# Substitutions in a nanobody against a DUF4265 domain-containing protein

The starting design is a 122-residue nanobody that sits across strands and neighbouring loops of its target, a DUF4265 domain-containing protein from Archangiaceae. All structures and binding effects described here are computed predictions, not experimental findings.

Target sequence: MTGTSTAQHVKILFRLEQDEDGYPPVSAETLWAITMDENLYKLDNIPFFATGIAVEDVVRAELEAGQLLYKEVVHPSGHSTFRVVVYNHDEVPEVRETFKQLGCLTEQSHLRGLIAIDVPPSVSWDELKRVLNTGREQDRWDYEEACLARS

Starting nanobody: QVQLVESGGGVVQPGRSLRLSCAASGFKGFVLAMGWYRQAPGKQRELVASIDTLSGSTNYADSVKGRFTISRDNSKNTMYLQMNSLKPEDTAVYYCATRVWSFSTGETREHWGQGTQVTVSS

A model of the two together, with the target as the first chain:
Amino acid sequence: MTGTSTAQHVKILFRLEQDEDGYPPVSAETLWAITMDENLYKLDNIPFFATGIAVEDVVRAELEAGQLLYKEVVHPSGHSTFRVVVYNHDEVPEVRETFKQLGCLTEQSHLRGLIAIDVPPSVSWDELKRVLNTGREQDRWDYEEACLARS
Amino acid sequence: QVQLVESGGGVVQPGRSLRLSCAASGFKGFVLAMGWYRQAPGKQRELVASIDTLSGSTNYADSVKGRFTISRDNSKNTMYLQMNSLKPEDTAVYYCATRVWSFSTGETREHWGQGTQVTVSS
């Protein structure tokens, strides 16, 4: 239980399938994770492009050519992952604060306007979706559901 | 609703410079790439320069490398093409274009401006 003071932080490589239009705009993304057990890692930051995964998921990854390569989610955390592209980039701080007040964590990418959002299971789903949909209806942003927790 | 408005075209003597601007508005989605294309009379439209919005990587047609520079001003949502050492063969209508990803539809759309004429003649 007391291994957290010596926990190993590693990077896990997520290969991304780009469609014919080039989205996502990268073929791979790395995420930080904490070593849990042999080949098991708990994700420690929010993905910007990978789908089907969320913060604190325990994933299986295997060493291939010197890199830990993601294989599958083993234990879903109950978190969800959303991405938001804010059309007026000057509003990004306000938008991040809005989601923080709902109980979410956010990370801002080097691409201005793109925000990744971590949604813990304690966050009201109805309230979150209302906020997301209202902002889309008001032409403030577009969003994607990158990973939806099973309810 | 997406509008791309080019400006800065004109008639110049060989060896001179022009700076094209593309003012963009109304994008709703994730802009994947922006670029400049040109079409001379009787020829097909060709890529001149492009910039990847994520990496900032640029790509240029061989005929313009070292003479043209694409850049972007994120604060103004504006793209530029600095065109130095212009030659008669650079004469064309220049178009700005974007590719935009929509999270809500899962589709990429291309948007084009109306074009601006560049004429290089003695």

Numbering is sequential along each chain and follows no antibody scheme. In the binder's CDR3, Phe103 lies on the target's strands, while Arg99, Trp101 and Thr108 meet the target loop carrying Asp21 and Tyr23. In CDR1, Lys28 pairs with target Asp139. Phe30, also in CDR1, and Leu54 in CDR2 rest against target Pro25 and Leu111. This design is the initial running best.

## Phe103Leu

After Phe103Leu, the binder is predicted to hold the target more loosely than the running best does. Phe103 contacts target Tyr23, Arg83, Val85, Leu114, Asp142, Tyr143 and Glu144, with a backbone hydrogen bond to Asp142. The leucine variant has no reliable pose, but a smaller, branched side chain probably covers this patch less well than a flat ring.

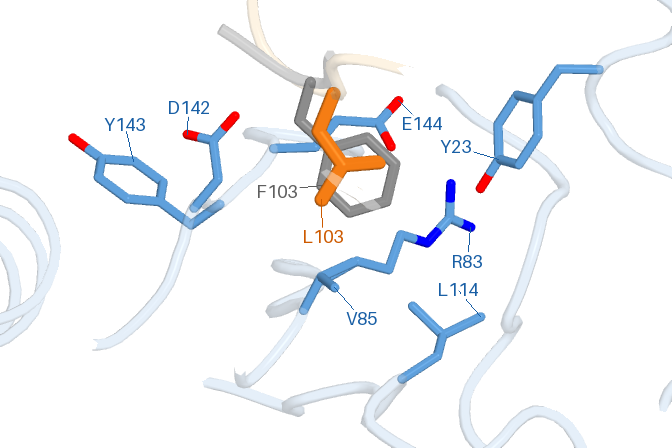
Phe103Leu, with the old side chain gray, the new one orange, and target residues including Val85, Leu114 and Tyr143 blue. The close-ups each come from a single predicted structure, whose polar contacts are dashed; the discussion ignores those that don't recur across predictions.

## Gly29Val

Judged against the running best, Gly29Val confers diminished predicted binding. Gly29, in CDR1, only grazes target Val85 and Tyr87, and the valine variant cannot be placed with confidence. There may be little room for a side chain here, or the loop may need glycine's backbone freedom.

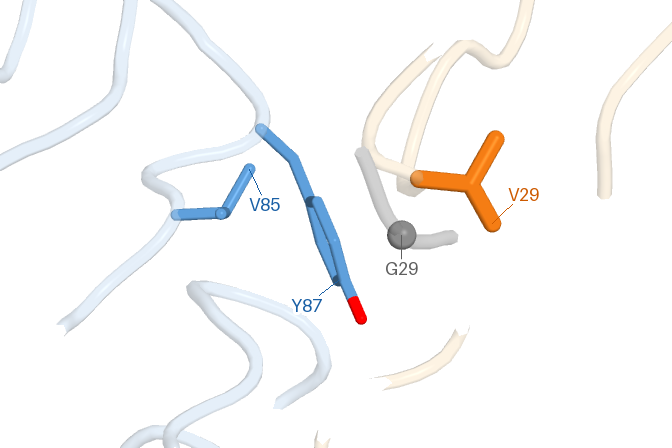
Gly29Val beside target Val85 and Tyr87.

## Gly29Ile and Trp101Met

The modelled grip of the variant carrying Gly29Ile and Trp101Met loosens. It adds bulk where glycine skirted target Val85 and Tyr87, and removes the indole that lay against target Tyr23. Its pose is uncertain, and although the loss echoes Gly29Val, either substitution could contribute.

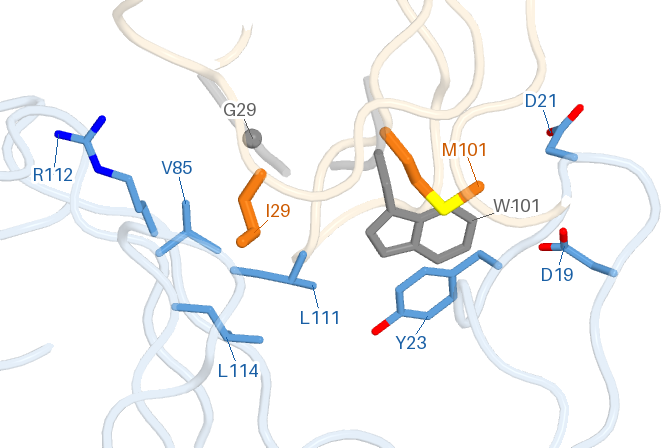
Gly29Ile and Trp101Met, with target residues including Asp21, Tyr23 and Val85.

## Phe103Asn

Predicted engagement of the target by the Phe103Asn variant wanes sharply. No dependable pose emerges to show new contacts. A short polar amide is presumably a poor replacement for the ring over target Val85 and Leu114, which would explain why the loss exceeds that with leucine, still a hydrophobic residue.

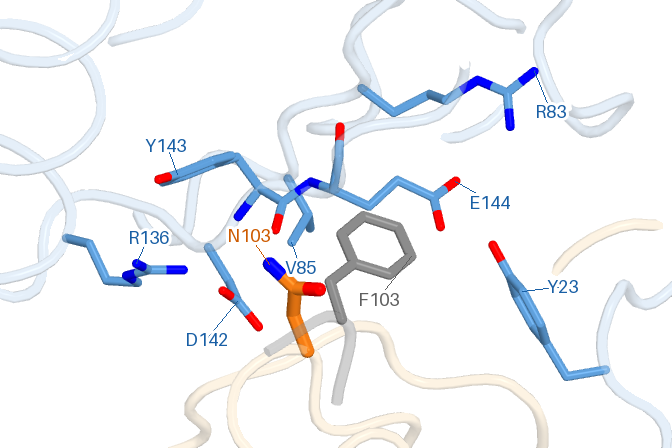
Phe103Asn laid onto the earlier design's pose, near target Arg83, Val85 and Tyr143.

## Gly29Leu and Phe103Met

All told, the variant with Gly29Leu and Phe103Met is expected to bind more weakly. Leucine enlarges the position beside target Val85 and Tyr87, while methionine puts a flexible chain in place of the ring on the strands. The new contacts are unresolved, and since both positions have proved sensitive on their own, I cannot apportion the loss.

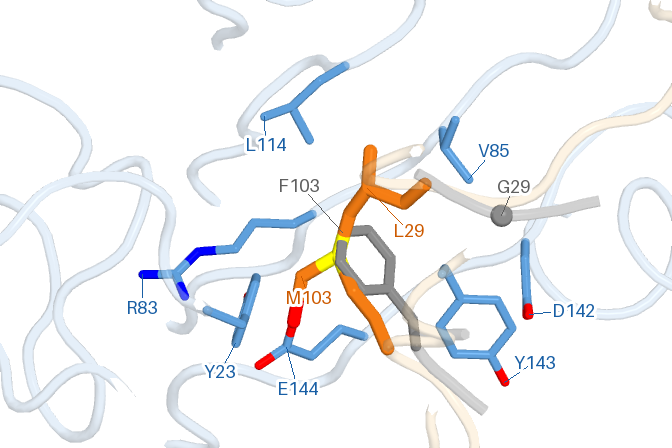
Gly29Leu and Phe103Met, with target residues including Val85, Leu114 and Asp142.

## Leu32Asn

My read on the prediction for Leu32Asn is a probable loss in affinity. Leu32, in CDR1, makes only glancing contact with target Asp21 and Tyr23, and the variant has no trustworthy pose, so the contacts explain little. The leucine may help support the binding loops. The starting design remains the running best.

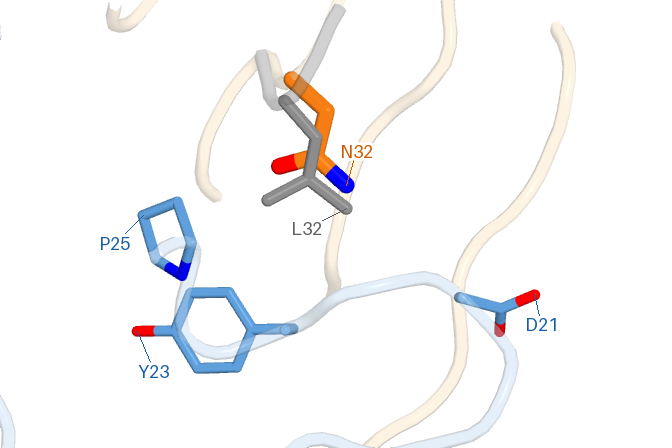
Leu32Asn near target Asp21, Tyr23 and Pro25.

## Phe30Leu

After Phe30Leu, the binder is predicted to hold the target more tightly than the running best does. The phenylalanine lay against target Tyr23, Pro25 and Leu111, whereas leucine settles among Val85, Leu111 and Leu114. Elsewhere, binder Phe103 loses its contact with target Tyr23 and its backbone hydrogen bond to Asp142, and binder Thr108 loses a hydrogen bond to target Asp21. A snug fit in the aliphatic cluster apparently outweighs these losses. Phe30Leu is carried forward.

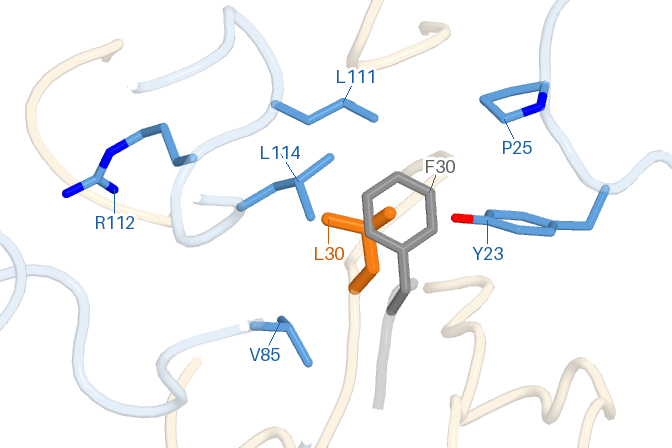
Phe30Leu among target Tyr23, Pro25, Val85, Leu111 and Leu114.

## Arg99Lys

Judged against the running best, Arg99Lys confers essentially no change in computed binding. Arginine donates a hydrogen bond to the backbone of target Asp21, while lysine finds no lasting partner on the target. That bond seems dispensable, at least while the positive charge remains. Arg99 stays.

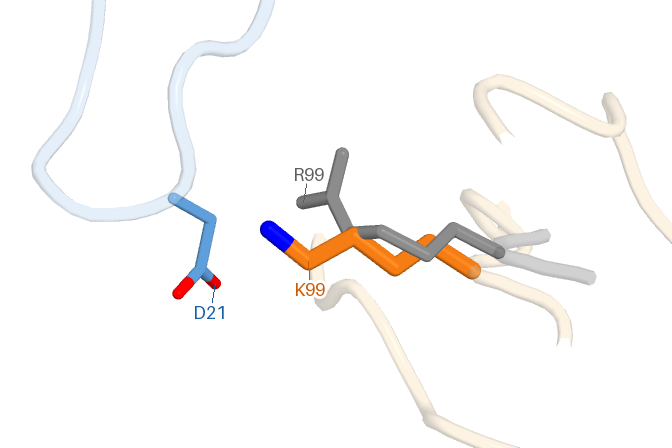
Arg99Lys beside target Asp21.

## Trp101Arg and Glu107Arg

With Trp101Arg and Glu107Arg together, the modelled grip on the target tightens. Arg101 keeps the contact that tryptophan made with target Tyr23 and adds a salt bridge to Asp19. Glu107 only brushed target Asp21, a like charge, whereas Arg107 forms a salt bridge with it. Binder Leu54 meanwhile loses touch with target Pro25.

The likely explanation is that a more positive CDR3 complements this acidic target loop, though neither substitution is tested alone. Both are carried forward.

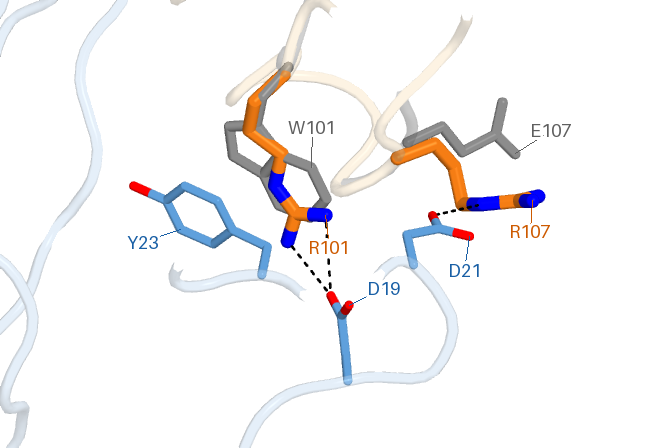
Trp101Arg and Glu107Arg with target Asp19, Asp21 and Tyr23.

## Thr53Gly

Predicted engagement of the target by the Thr53Gly variant intensifies. Threonine and glycine alike make only marginal contact with target His110 and Leu111 from this CDR2 position, so direct contacts do not explain the gain. Elsewhere, binder Leu32 gains contact with target Leu111, and binder Asn74 gives up its packing and backbone hydrogen bond with target Arg112. Removing a branched side chain may let CDR2 settle more comfortably. Thr53Gly joins the running best.

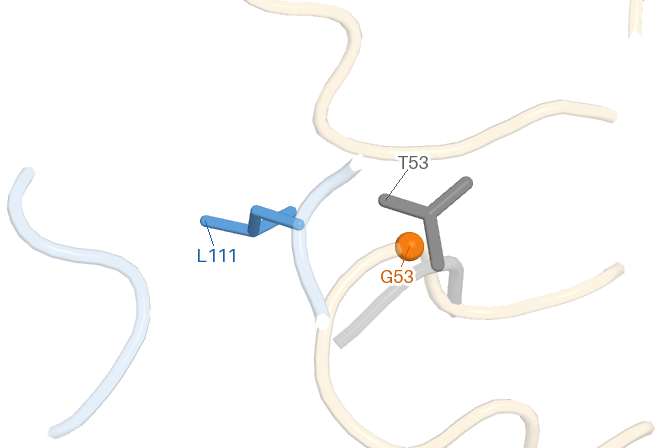
Thr53Gly beside target Leu111.

## Gly53Ala

All told, the Gly53Ala variant is expected to bind much as the running best does. Alanine, like glycine, scarcely reaches target His110 and Leu111. Binder Asn74 regains its contacts with target Arg112, and binder Leu32 leaves target Leu111. Since reversing that exchange costs nothing evident, the advantage over threonine more plausibly comes from small size at position 53. Gly53 is retained.

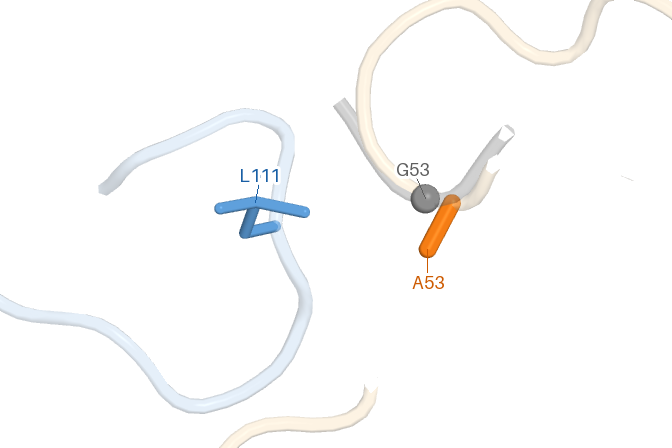
Gly53Ala beside target Leu111.

## Thr108Ser

My read on Thr108Ser is that it probably makes no real difference to predicted affinity. In the running best, Thr108 rests against target Asp21 and makes a backbone hydrogen bond to it. Serine does both as well, suggesting that the methyl group contributes little. Thr108 stays.

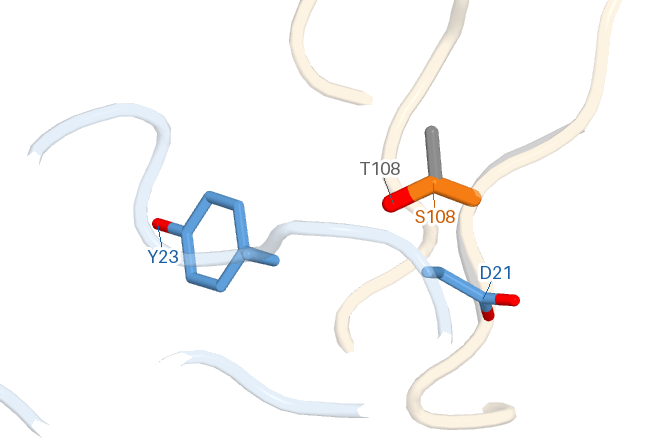
Thr108Ser near target Asp21 and Tyr23.

## Phe103Arg

After Phe103Arg, the binder is predicted to hold the target far more loosely than the running best does. Arginine still touches target Val85, Asp142 and Glu144, and adds a salt bridge to Glu144 and a hydrogen bond to Tyr23. However, the ring's contacts with target Arg83, Leu114 and Tyr143 are gone. The polar bonds apparently cannot repay the lost packing and the cost of bringing a charge onto a partly hydrophobic patch.

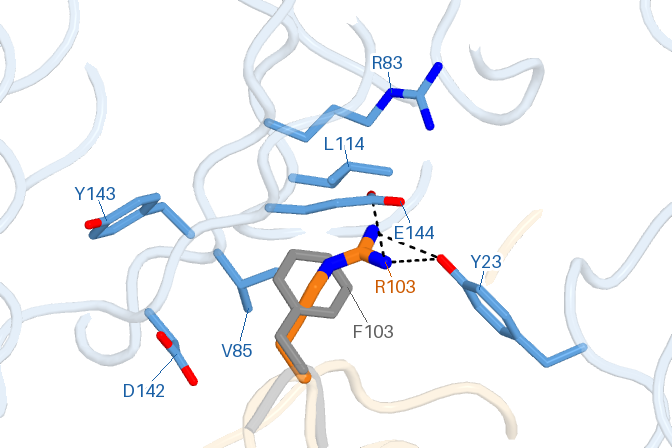
Phe103Arg among target Tyr23, Arg83, Val85, Leu114 and Glu144.

## Lys28Asp

Judged against the running best, Lys28Asp confers diminished computed binding. Lysine lies along target Tyr87 and forms a salt bridge with Asp139, whereas aspartate merely skims Tyr87 and Asp142. Binder Leu30 also loses a contact with target Tyr23 that it has in the running best. Backbone hydrogen bonds appear from binder Asn74 to target Arg112 and from binder Phe103 to target Asp142, but they seem not to offset losing the salt bridge and placing an acid near other acids.

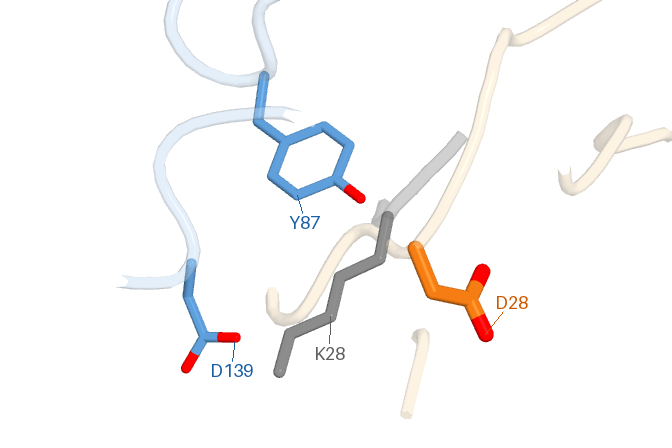
Lys28Asp with target Tyr87 and Asp139.

## Leu30Tyr

The modelled grip of the Leu30Tyr variant loosens greatly. Tyrosine keeps leucine's contacts with target Tyr23 and Val85 but loses Leu111 and Leu114, and the nanobody shifts. Binder Lys28 and Leu32 part from target Tyr87 and Leu111, respectively. New contacts from binder Gly29, Leu54 and Asn74 do not compensate, nor does separating binder Arg72 from the like-charged target Arg112. Phenylalanine also does worse than leucine here, so a ring is probably too bulky for the aliphatic cluster, and the hydroxyl may add to the mismatch.

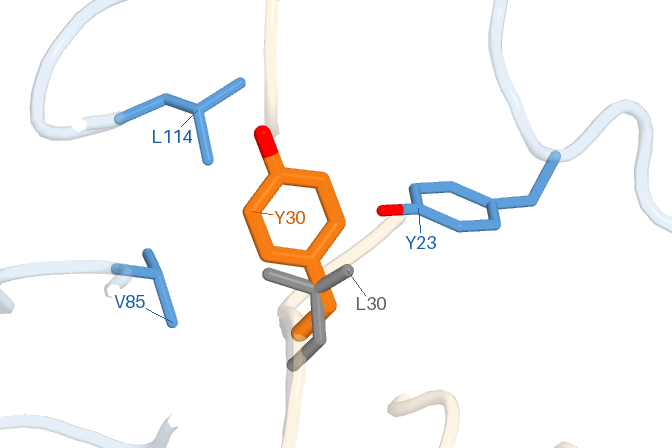
Leu30Tyr, with the old binder laid onto the new pose, near target Tyr23, Val85 and Leu114.

## The overall best design

The best design carries Phe30Leu, Thr53Gly, Trp101Arg and Glu107Arg. It is predicted to bind far better than the start, and its interface is modelled with confidence.

Final nanobody: QVQLVESGGGVVQPGRSLRLSCAASGFKGLVLAMGWYRQAPGKQRELVASIDGLSGSTNYADSVKGRFTISRDNSKNTMYLQMNSLKPEDTAVYYCATRVRSFSTGRTREHWGQGTQVTVSS

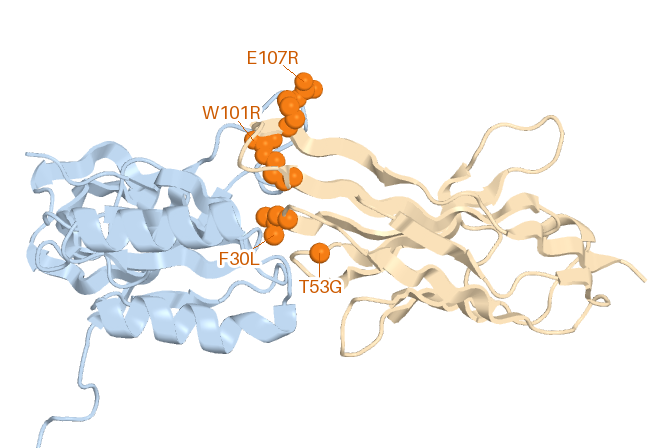
The whole final complex, with the target pale blue, the binder pale orange, and side chains that differ from the start as orange spheres.

## What this target wants from a binder

The predictions favor a hydrophobic centre flanked by positive charge. At the centre, binder position 103 does best with phenylalanine, spread over the strands around target Val85, Leu114 and Tyr143. Position 30 does best with leucine, fitted against target Val85, Leu111 and Leu114, with binder Leu32 alongside on target Tyr23 and Leu111.

On one flank, the predictions favor binder Lys28 opposite target Asp139. On the other, they favor binder Arg101 and Arg107, assessed as a pair, which in the final complex form salt bridges with target Asp19, Glu20 and Asp21. The binder also does best with glycine at 29 and glycine or alanine at 53, while lysine at 99 and serine at 108 are tolerated.

They argue against replacing the ring at 103, especially with a polar or charged side chain, and against an aromatic residue at 30, added bulk at 29, asparagine at 32 or a negative charge at 28.